# An antibody Fv against a Kurthia SH3b domain

The target, from a Kurthia SH3b domain-containing protein: MANRQTLSDIVTDCFKEQLMTNYVAKNPVYVRSGPGTGYEALGYLEKDEVVGVFCTAGAWCKVQFHHQIGYVNKLYLQELS

The starting antibody Fv: VH: EVQLQQSGTVLARPGASVKMSCKASGYTFTDYDIHWVKQRPGQGLEWIGTISPGSGYTSYNQKFKGKAKLTAVTSASTAYMEVSSLTNEDSAVYYCTRIPDGDYNKNAYWGQGTSVTVSS VL: DVLMTQTPLSLPVSLGDQASISCRSSQSLELKENLFILEWYLQKPGQSPKLLIYKASDRASGVPDRFSGSGSGTDFTLKISRVEAEDLGVYYCFQTLGKPTFGGGTKLEIK

Computed backbone of the complex, before any changes:
């Protein structure tokens, strides 16, 4: 775990705005527990499923997945305007 | 065409370190993870770890924590693995690979492998 | 960690035979109803592995329909309806529900 202040800043900034931009899954895709396919799978998005995205870290979108934070490869997502 | 081109054969002495490379072409390097896999002569495949090049995040097999270190240089579209404190047990072919993460891409891509021989 | 056990270790066949390879995981690979995070790879002699099956039953692009994957929960099977010479090599199952792990491999060889 990062030092307390650094971790708090990252988490607070993503949730502080309470802004989720709606994205849609272009294709079925796994939802991971961390930003990579080496992290445990939490679930799965179907094609056309809408998901709220808090932020993007490289290729991985941090998303609201049910009642938890998940990560989805942004190649599978398209922003709804 | 997607290709993963790995660095050449390494002959190393016990206790040394080796850093090998995996150069990606034919796709946007930061869009996909790279997995690293070990295969000892005549034996099976063993997952070492994963790097997400765009973020730099890594996940390791517990067995290889402290033994292998994964990095990436996005400007060069190249992933690297460093294996340290070499012993005869580290003599193997090491692969980099890109695997599917859903239905968008229905293929995996593997490098040709880097052979490492640790001579005693 | 999820342990993957393959049987048999070696499977001698004649060309044209049906072959069946088993993979068992130490925990369920079910992510959601009828979705299993399991892949099958073939490594031919002297080559890198090649993807055959993902999601337990879906063929990768360009894979002949004589290859089929099935199973659920902890028990999975790869079947080859008519073995051809190009099918010889070592087959591995692979999961990414948890941290990725491979099965021990099954060598398909001419008897």
């Amino acid at each position: 775990m990062a030092n307390r202040q650094t971790l708090s800043d990252i988490v607070t900034d993503c949730f502080k705005e309470q802004l989720m931009t709606n994205y849609v899954a272009k294709n079925p895709v796994y939802v991971r527990s961390g930003p990579g396919t080496g992290y445990e799978a939490l679930g799965y998005l179907e094609k056309d499923e809408v998901v709220g995205v808090f932020c993007t870290a490289g290729a991985w979108c941090k998303v609201q997945f049910h009642h938890q934070i998940g990560y989805v490869n942004k190649l599978y997502l398209q922003e709804l305007s | 065409e997607v290709q993963l081109q790995q660095s050449g054969t390494v002959l190393a002495r016990p206790g040394a370190s080796v850093k090998m490379s995996c150069k990606a072409s034919g796709y946007t390097f930061t869009d996909y993870d790279i997995h690293w896999v070990k295969q000892r002569p005549g034996q099976g495949l063993e997952w070492i770890g994963t790097i997400s090049p765009g973020s730099g995040y890594t996940s390791y097999n517990q067995k290889f924590k402290g033994k292998a270190k994964l990095t990436a240089v996005t400007s060069a579209s190249t992933a690297y693995m460093e294996v340290s404190s070499l012993t005869n047990e580290d003599s193997a072919v090491y692969y980099c690979t890109r695997i599917p993460d859903g239905d968008y891409n229905k293929n995996a891509y593997w490098g040709q492998g880097t052979s490492v021989t640790v001579s005693s | 960690d999820v342990l993957m056990t393959q049987t048999p270790l070696s499977l001698p066949v004649s060309l044209g035979d049906q072959a069946s390879i088993s993979c068992r995981s130490s925990q369920s690979l079910e992510l959601k109803e009828n979705l299993f995070i399991l892949e099958w790879y073939l490594q031919k002699p002297g080559q890198s592995p090649k993807l055959l099956i993902y999601k337990a039953s879906d063929r990768a692009s360009g894979v002949p329909d004589r290859f089929s994957g099935s199973g659920s929960g902890t028990d999975f099977t790869l079947k080859i309806s008519r073995v051809e010479a190009e099918d010889l090599g070592v087959y591995y199952c692979f999961q990414t529900l948890g941290k990725p792990t491979f099965g021990g491999g099954t060598k398909l060889e001419i008897k």

The heavy chain (HC) meets the target's P35–Y39 loop, its L75–Y76 helical turn and the region around P28. The light chain (LC) covers Y30, R32 and A41–E46. Numbering is sequential along each chain, and residues without an HC or LC label belong to the target.

All structures and effects on binding are computed, not measured. Each design is built on and compared with the best so far, called the reference.

## The P35–Y39 loop and the Y44 face

The first design combines HC S59D and LC L31F. The serine hydrogen-bonds to the G38 backbone and touches Y39, while the leucine lies against Y30 and A41–Y44. Predicted affinity falls sharply, and the starting Fv remains the reference. No reliable pose emerges; a carboxylate against the loop or a rigid ring in the leucine's space could be responsible.

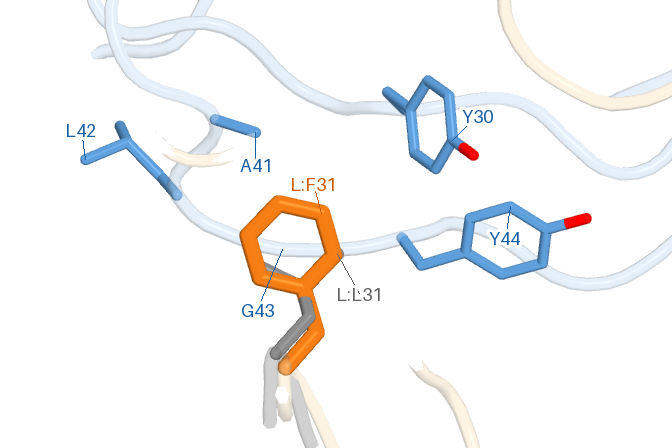
LC L31F beside Y30 and A41–Y44, with the old side chain gray, the new one orange and target residues blue. In every panel, a dashed line is a polar contact in that particular model; a bond that most other predictions lack is treated as absent in the text.

LC K32R and LC L35V alter two CDR-L1 residues resting on Y44, the lysine also forming a salt bridge with E46. This design ranks better and becomes the reference. The arginine pairs with E49 and hydrogen-bonds to the Y44 backbone, the valine still touches Y44, and HC D101 gains a backbone bond to Y30. The loops may be better seated, though neither mutation can be credited alone.

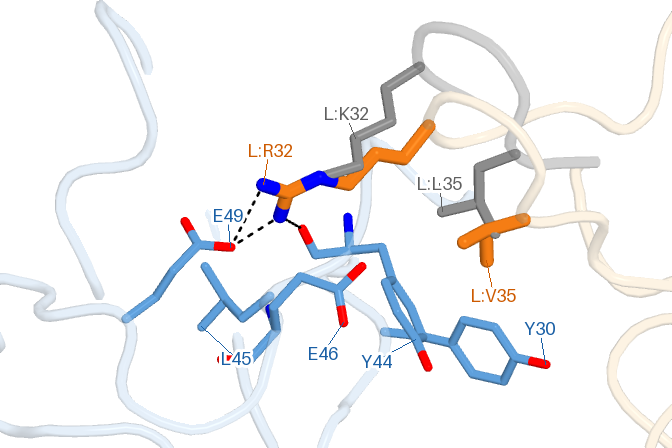
LC K32R and LC L35V near Y44, E46 and E49.

HC S52F replaces a hydrogen bond partner of the P35 backbone, and LC I37W enlarges a residue touching Y30. The pair scores far below the reference and is dropped. No dependable pose is found, suggesting that at least one site lacks room for an aromatic ring.

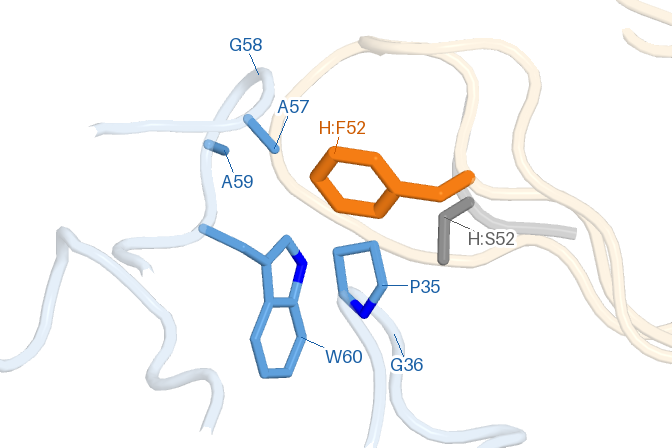
HC S52F near P35, G36 and W60.

Next come HC D103N, where the aspartate contacts P28 and bonds to its backbone, and LC T96D, where the threonine hydrogen-bonds to the target's R32. The design is predicted to bind more weakly. LC D96 makes a salt bridge with R32, but CDR-H3 loses its backbone bonds to P28 and Y30. The new ion pair apparently does not compensate for a loosened loop.

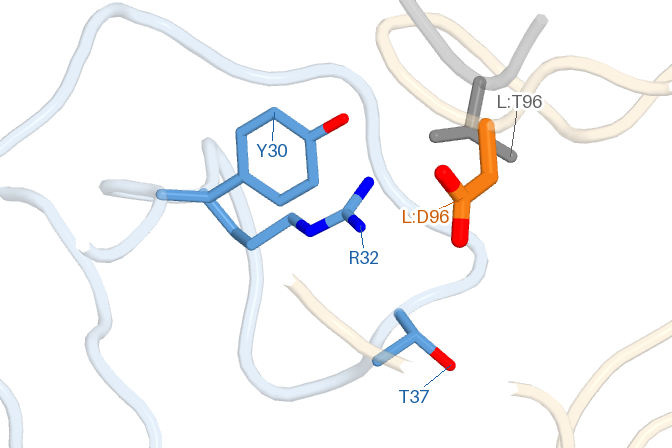
LC T96D beside the target's Y30, R32 and T37.

## Around T37 and G38

HC D33L stands alone, replacing an aspartate that touches G36 and hydrogen-bonds to both the side chain and backbone of T37. It is expected to reduce affinity greatly and is discarded. The complex cannot be modelled with confidence. Leucine is similar in size but its side chain accepts no hydrogen bonds, so it probably leaves the polar groups of T37 unsatisfied.

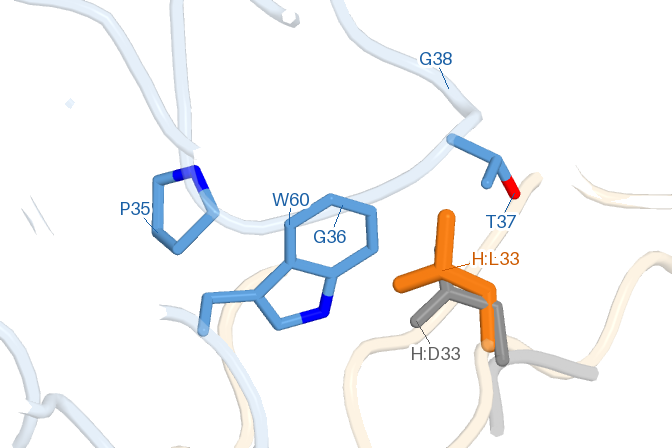
HC D33L laid onto the reference pose, near G36, T37 and W60.

HC T50Y enlarges a residue lying against G38, and LC L97I changes one whose backbone bonds to A41. The design ranks worse, leaving the reference unchanged. The A41 bond survives and the tyrosine reaches P35, G36 and Y39, but HC D33 loses contact with G36 and HC S59 with G38. The ring may gain its contacts by displacing its neighbours.

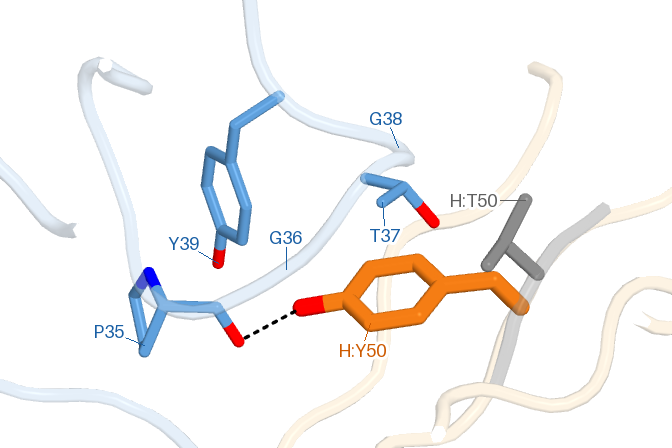
HC T50Y beside the P35–Y39 loop.

## CDR-H3, CDR-L3 and their neighbours

HC D103M and LC T96Q revisit the partners of P28 and the target's R32. Predicted affinity is essentially unchanged, and the reference stays. The methionine spreads over P28, Y30 and Y44, while the glutamine bonds to R32 only through its backbone. Added nonpolar contact may offset the lost hydrogen bonds, which include those from CDR-H3 to the P28 and Y30 backbones.

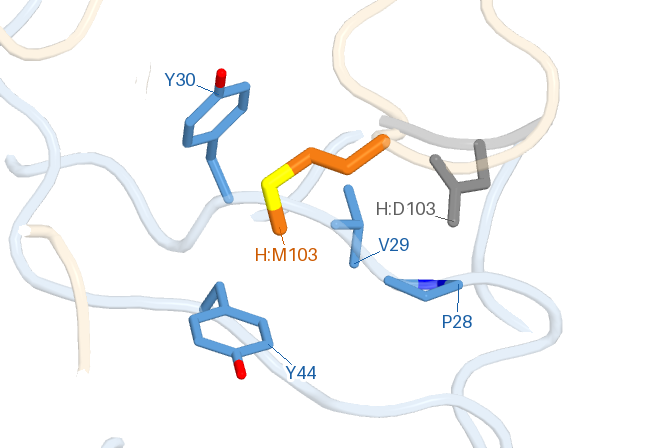
HC D103M near P28, Y30 and Y44.

HC D101T changes a residue that bonds to N73 and the Y30 backbone and touches Y76. With it, LC R32D reverses the charge facing E46 and E49. Predicted affinity drops steeply, so neither is kept. No convincing pose remains. Repulsion from the two glutamates is plausible, as is disruption of CDR-H3.

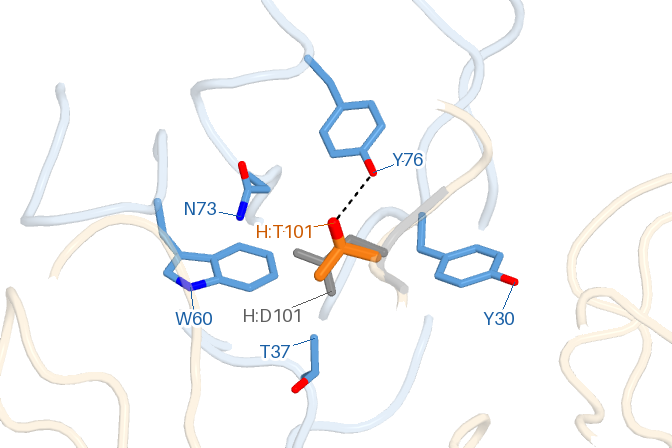
HC D101T among Y30, T37, N73 and Y76.

LC L97K is a single mutation at the position that bonds to A41 through its backbone. It is predicted to bind more tightly and becomes the reference. The backbone bond persists, and nearby LC L31 gains contact with Y44. The lysine itself finds no new partner, so the contacts leave the gain largely unexplained.

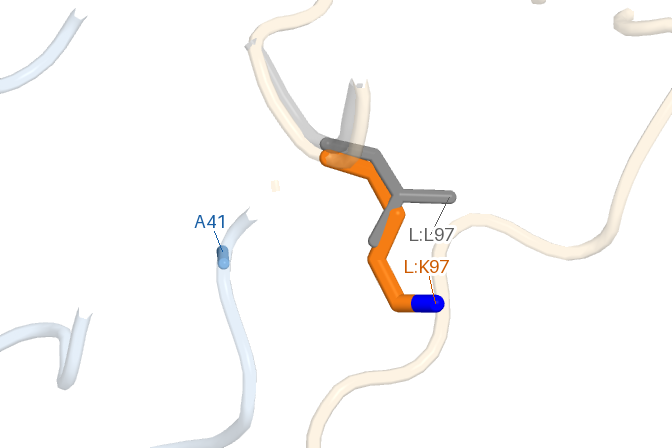
LC L97K beside A41.

HC S52T adds a methyl group to the serine bonded to P35, and LC T96D again replaces the threonine bonded to the target's R32. The combination scores below the reference and is set aside. The P35 bond holds and the salt bridge forms, but LC L31 leaves Y44 and LC P100 leaves G38. Both designs with LC D96 rank worse, hinting that its charge is a poor fit, although it is never tested alone.

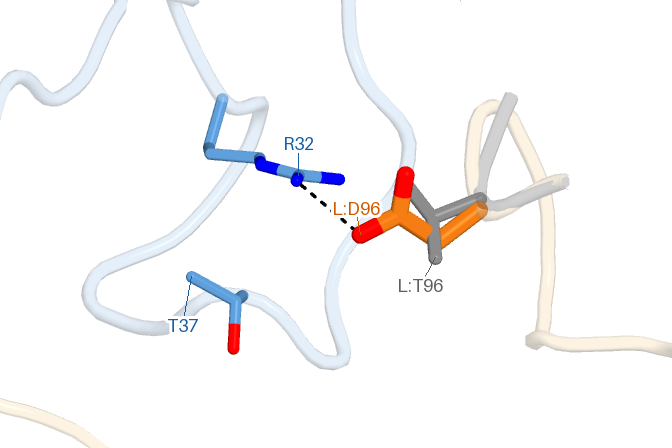
LC T96D near the target's R32 and T37, with the old binder laid onto the new pose.

## The target's tyrosines and their surroundings

In the reference, LC K55 lies against Y30 and Y44 and hydrogen-bonds to the latter. LC K55F is paired with LC K97L, which restores leucine at the backbone contact with A41. The design ranks far worse and is rejected. The phenylalanine makes no lasting contact, and CDR-H3 loses its backbone bonds to P28 and Y30. Undoing LC L97K probably explains part of the fall, and losing a lysine suited to aromatic faces may add to it.

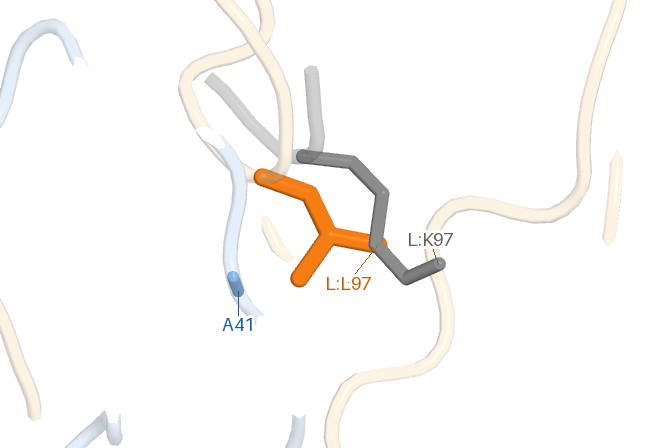
LC K97L beside A41, with the old binder laid onto the new pose.

HC Y57F removes the hydroxyl from a tyrosine that touches and hydrogen-bonds to Y39, while LC G98I adds bulk where glycine only grazes E40. Predicted affinity falls, and the reference stands. The phenylalanine lies against L7 and P35 instead of Y39, and the isoleucine gains nothing. Leaving Y39, or giving up glycine's flexibility, could be the cost.

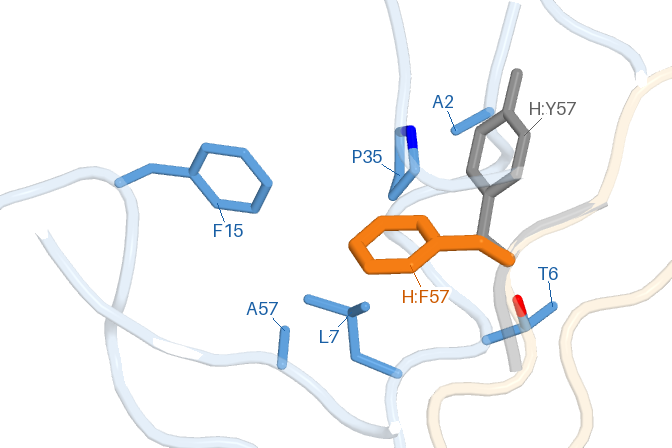
HC Y57F near L7 and P35, with the old binder laid onto the new pose.

LC R32G removes the side chain that engages Y44, E46 and E49, and LC V35L restores leucine at the neighbouring Y44 contact. The design ranks about level with the reference, which is retained. The glycine hardly reaches the target, the leucine moves to P28, and CDR-H3 gains bonds to Y76. The E49 salt bridge thus seems dispensable when other contacts rearrange.

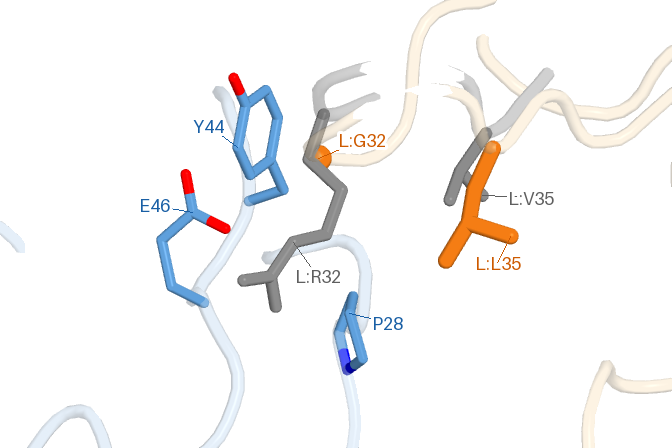
LC R32G and LC V35L near P28, Y44 and E46, with the old binder laid onto the new pose.

HC Y32K replaces a ring resting on L75, and LC K55T shortens the lysine spanning Y30 and Y44. Together they are expected to reduce affinity and are not carried forward. The new lysine only brushes L75 and Y76, and the threonine has no stable partner. Lost packing at either site could account for the result.

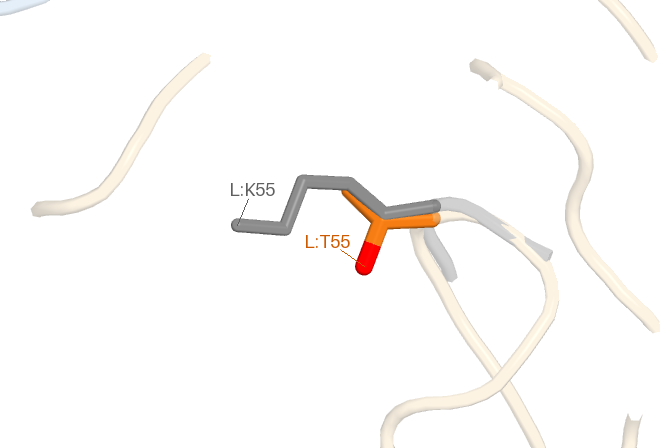
LC K55T, with the old binder laid onto the new pose and no target residue close enough to draw.

HC D101W and HC D103R replace the aspartates whose backbones bond to Y30 and P28; the first now also pairs with the target's R32. The design is predicted to bind far more weakly, so both aspartates stay. The tryptophan reaches T37, W60 and N73, but the arginine makes little contact, and both backbone bonds and the salt bridge vanish. Added bulk and a swing toward positive charge probably unseat CDR-H3.

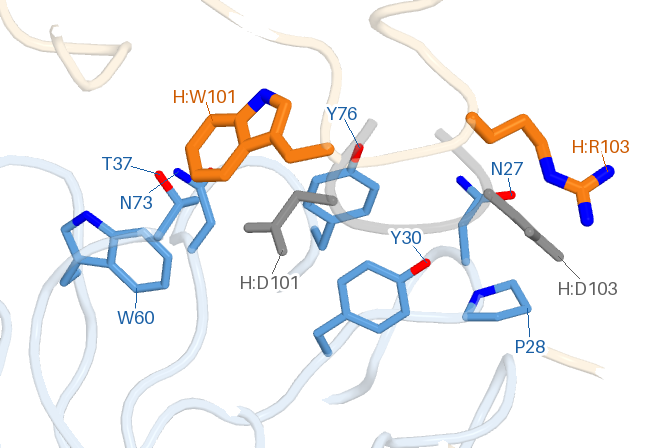
HC D101W and HC D103R near P28, Y30, T37 and W60.

## CDR-H2

HC T58I changes a residue with no persistent contact in the reference, and HC S59V replaces the serine bonded to the G38 backbone. Predicted affinity rises, making this the reference. The valine packs against G38 and Y39, while the isoleucine stays clear of the target. HC G54 gains a backbone bond to A59, and HC S55 takes over the P35 bond from HC S52. Compact nonpolar packing may suit this edge, though both β-branched residues could also help shape the loop.

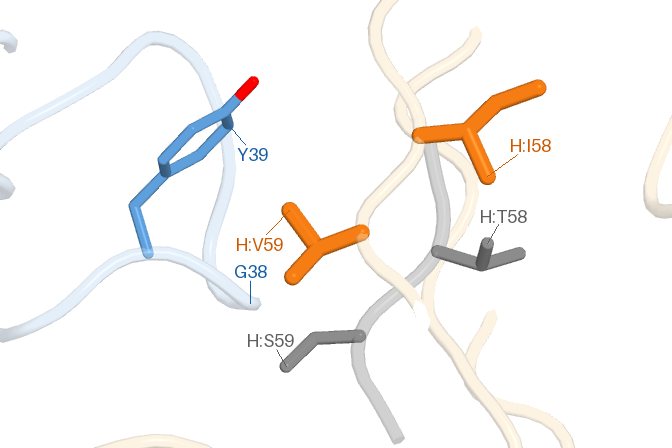
HC S59V and HC T58I beside G38 and Y39.

HC G54A adds a methyl group at the glycine now bonded to A59, and HC Y57V shrinks the tyrosine touching L7, P35 and Y39. The design scores above the reference and replaces it. The alanine rests on G58, and HC S52 regains the P35 bond from HC S55. Unlike the earlier phenylalanine, the valine touches both P35 and Y39, suggesting that fit matters more here than a ring or hydroxyl.

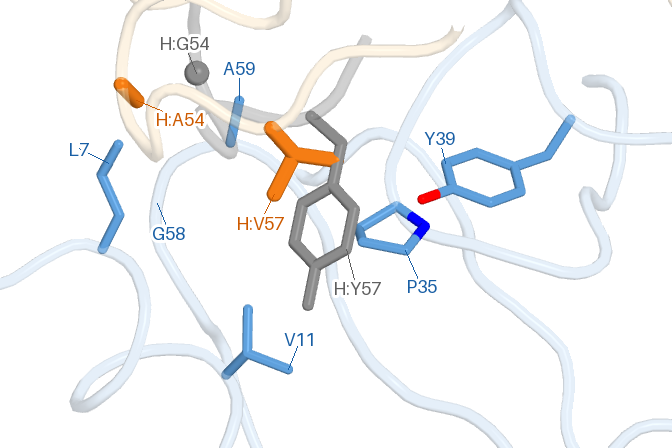
HC Y57V and HC G54A near P35, Y39, G58 and A59.

## What the target wants

The best design carries HC G54A, Y57V, T58I and S59V with LC K32R, L35V and L97K. It ranks far above the starting Fv, with a confidently predicted interface.

Its sequence: VH: EVQLQQSGTVLARPGASVKMSCKASGYTFTDYDIHWVKQRPGQGLEWIGTISPASGVIVYNQKFKGKAKLTAVTSASTAYMEVSSLTNEDSAVYYCTRIPDGDYNKNAYWGQGTSVTVSS VL: DVLMTQTPLSLPVSLGDQASISCRSSQSLELRENVFILEWYLQKPGQSPKLLIYKASDRASGVPDRFSGSGSGTDFTLKISRVEAEDLGVYYCFQTKGKPTFGGGTKLEIK

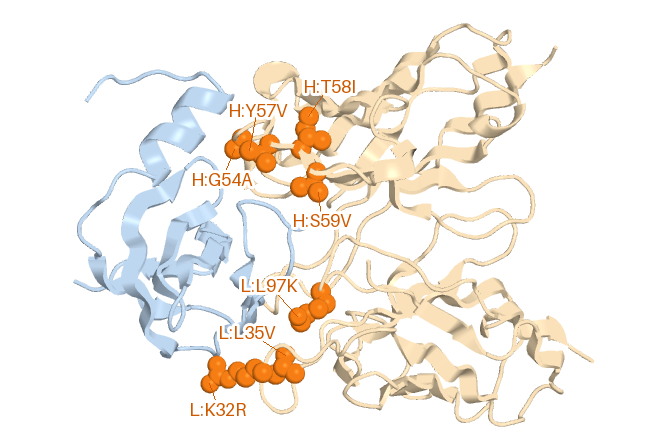
The final complex, with the target pale blue, the binder pale orange and the mutated side chains as orange spheres.

The predictions favor a polar centre with compact packing around it. HC D33 and HC H35 hydrogen-bond to T37, and the aspartate has the clearest evidence of being needed. Small residues suit the surrounding loop: threonine at HC 50, serine at HC 52, alanine at HC 54, and valines at HC 57 and HC 59. Aspartates at HC 101 and HC 103 accompany backbone pairing with Y30 and P28, although methionine at HC 103 appears tolerable. HC Y32 covers L75.

On the Y30–Y44 face, the predictions favor aliphatic residues at LC 31, LC 35 and LC 37, lysine at LC 55, and arginine, though not indispensably, at LC 32. Neutral polar LC T96 suits the target's R32, and lysine outranks leucine at LC 97.

The changes to avoid are a hydrophobic replacement for HC D33, large rings at close-packed positions, and new acidic residues at HC 59, LC 32 or LC 96. Apart from the first, these cautions come from paired mutations and are less certain for any one position.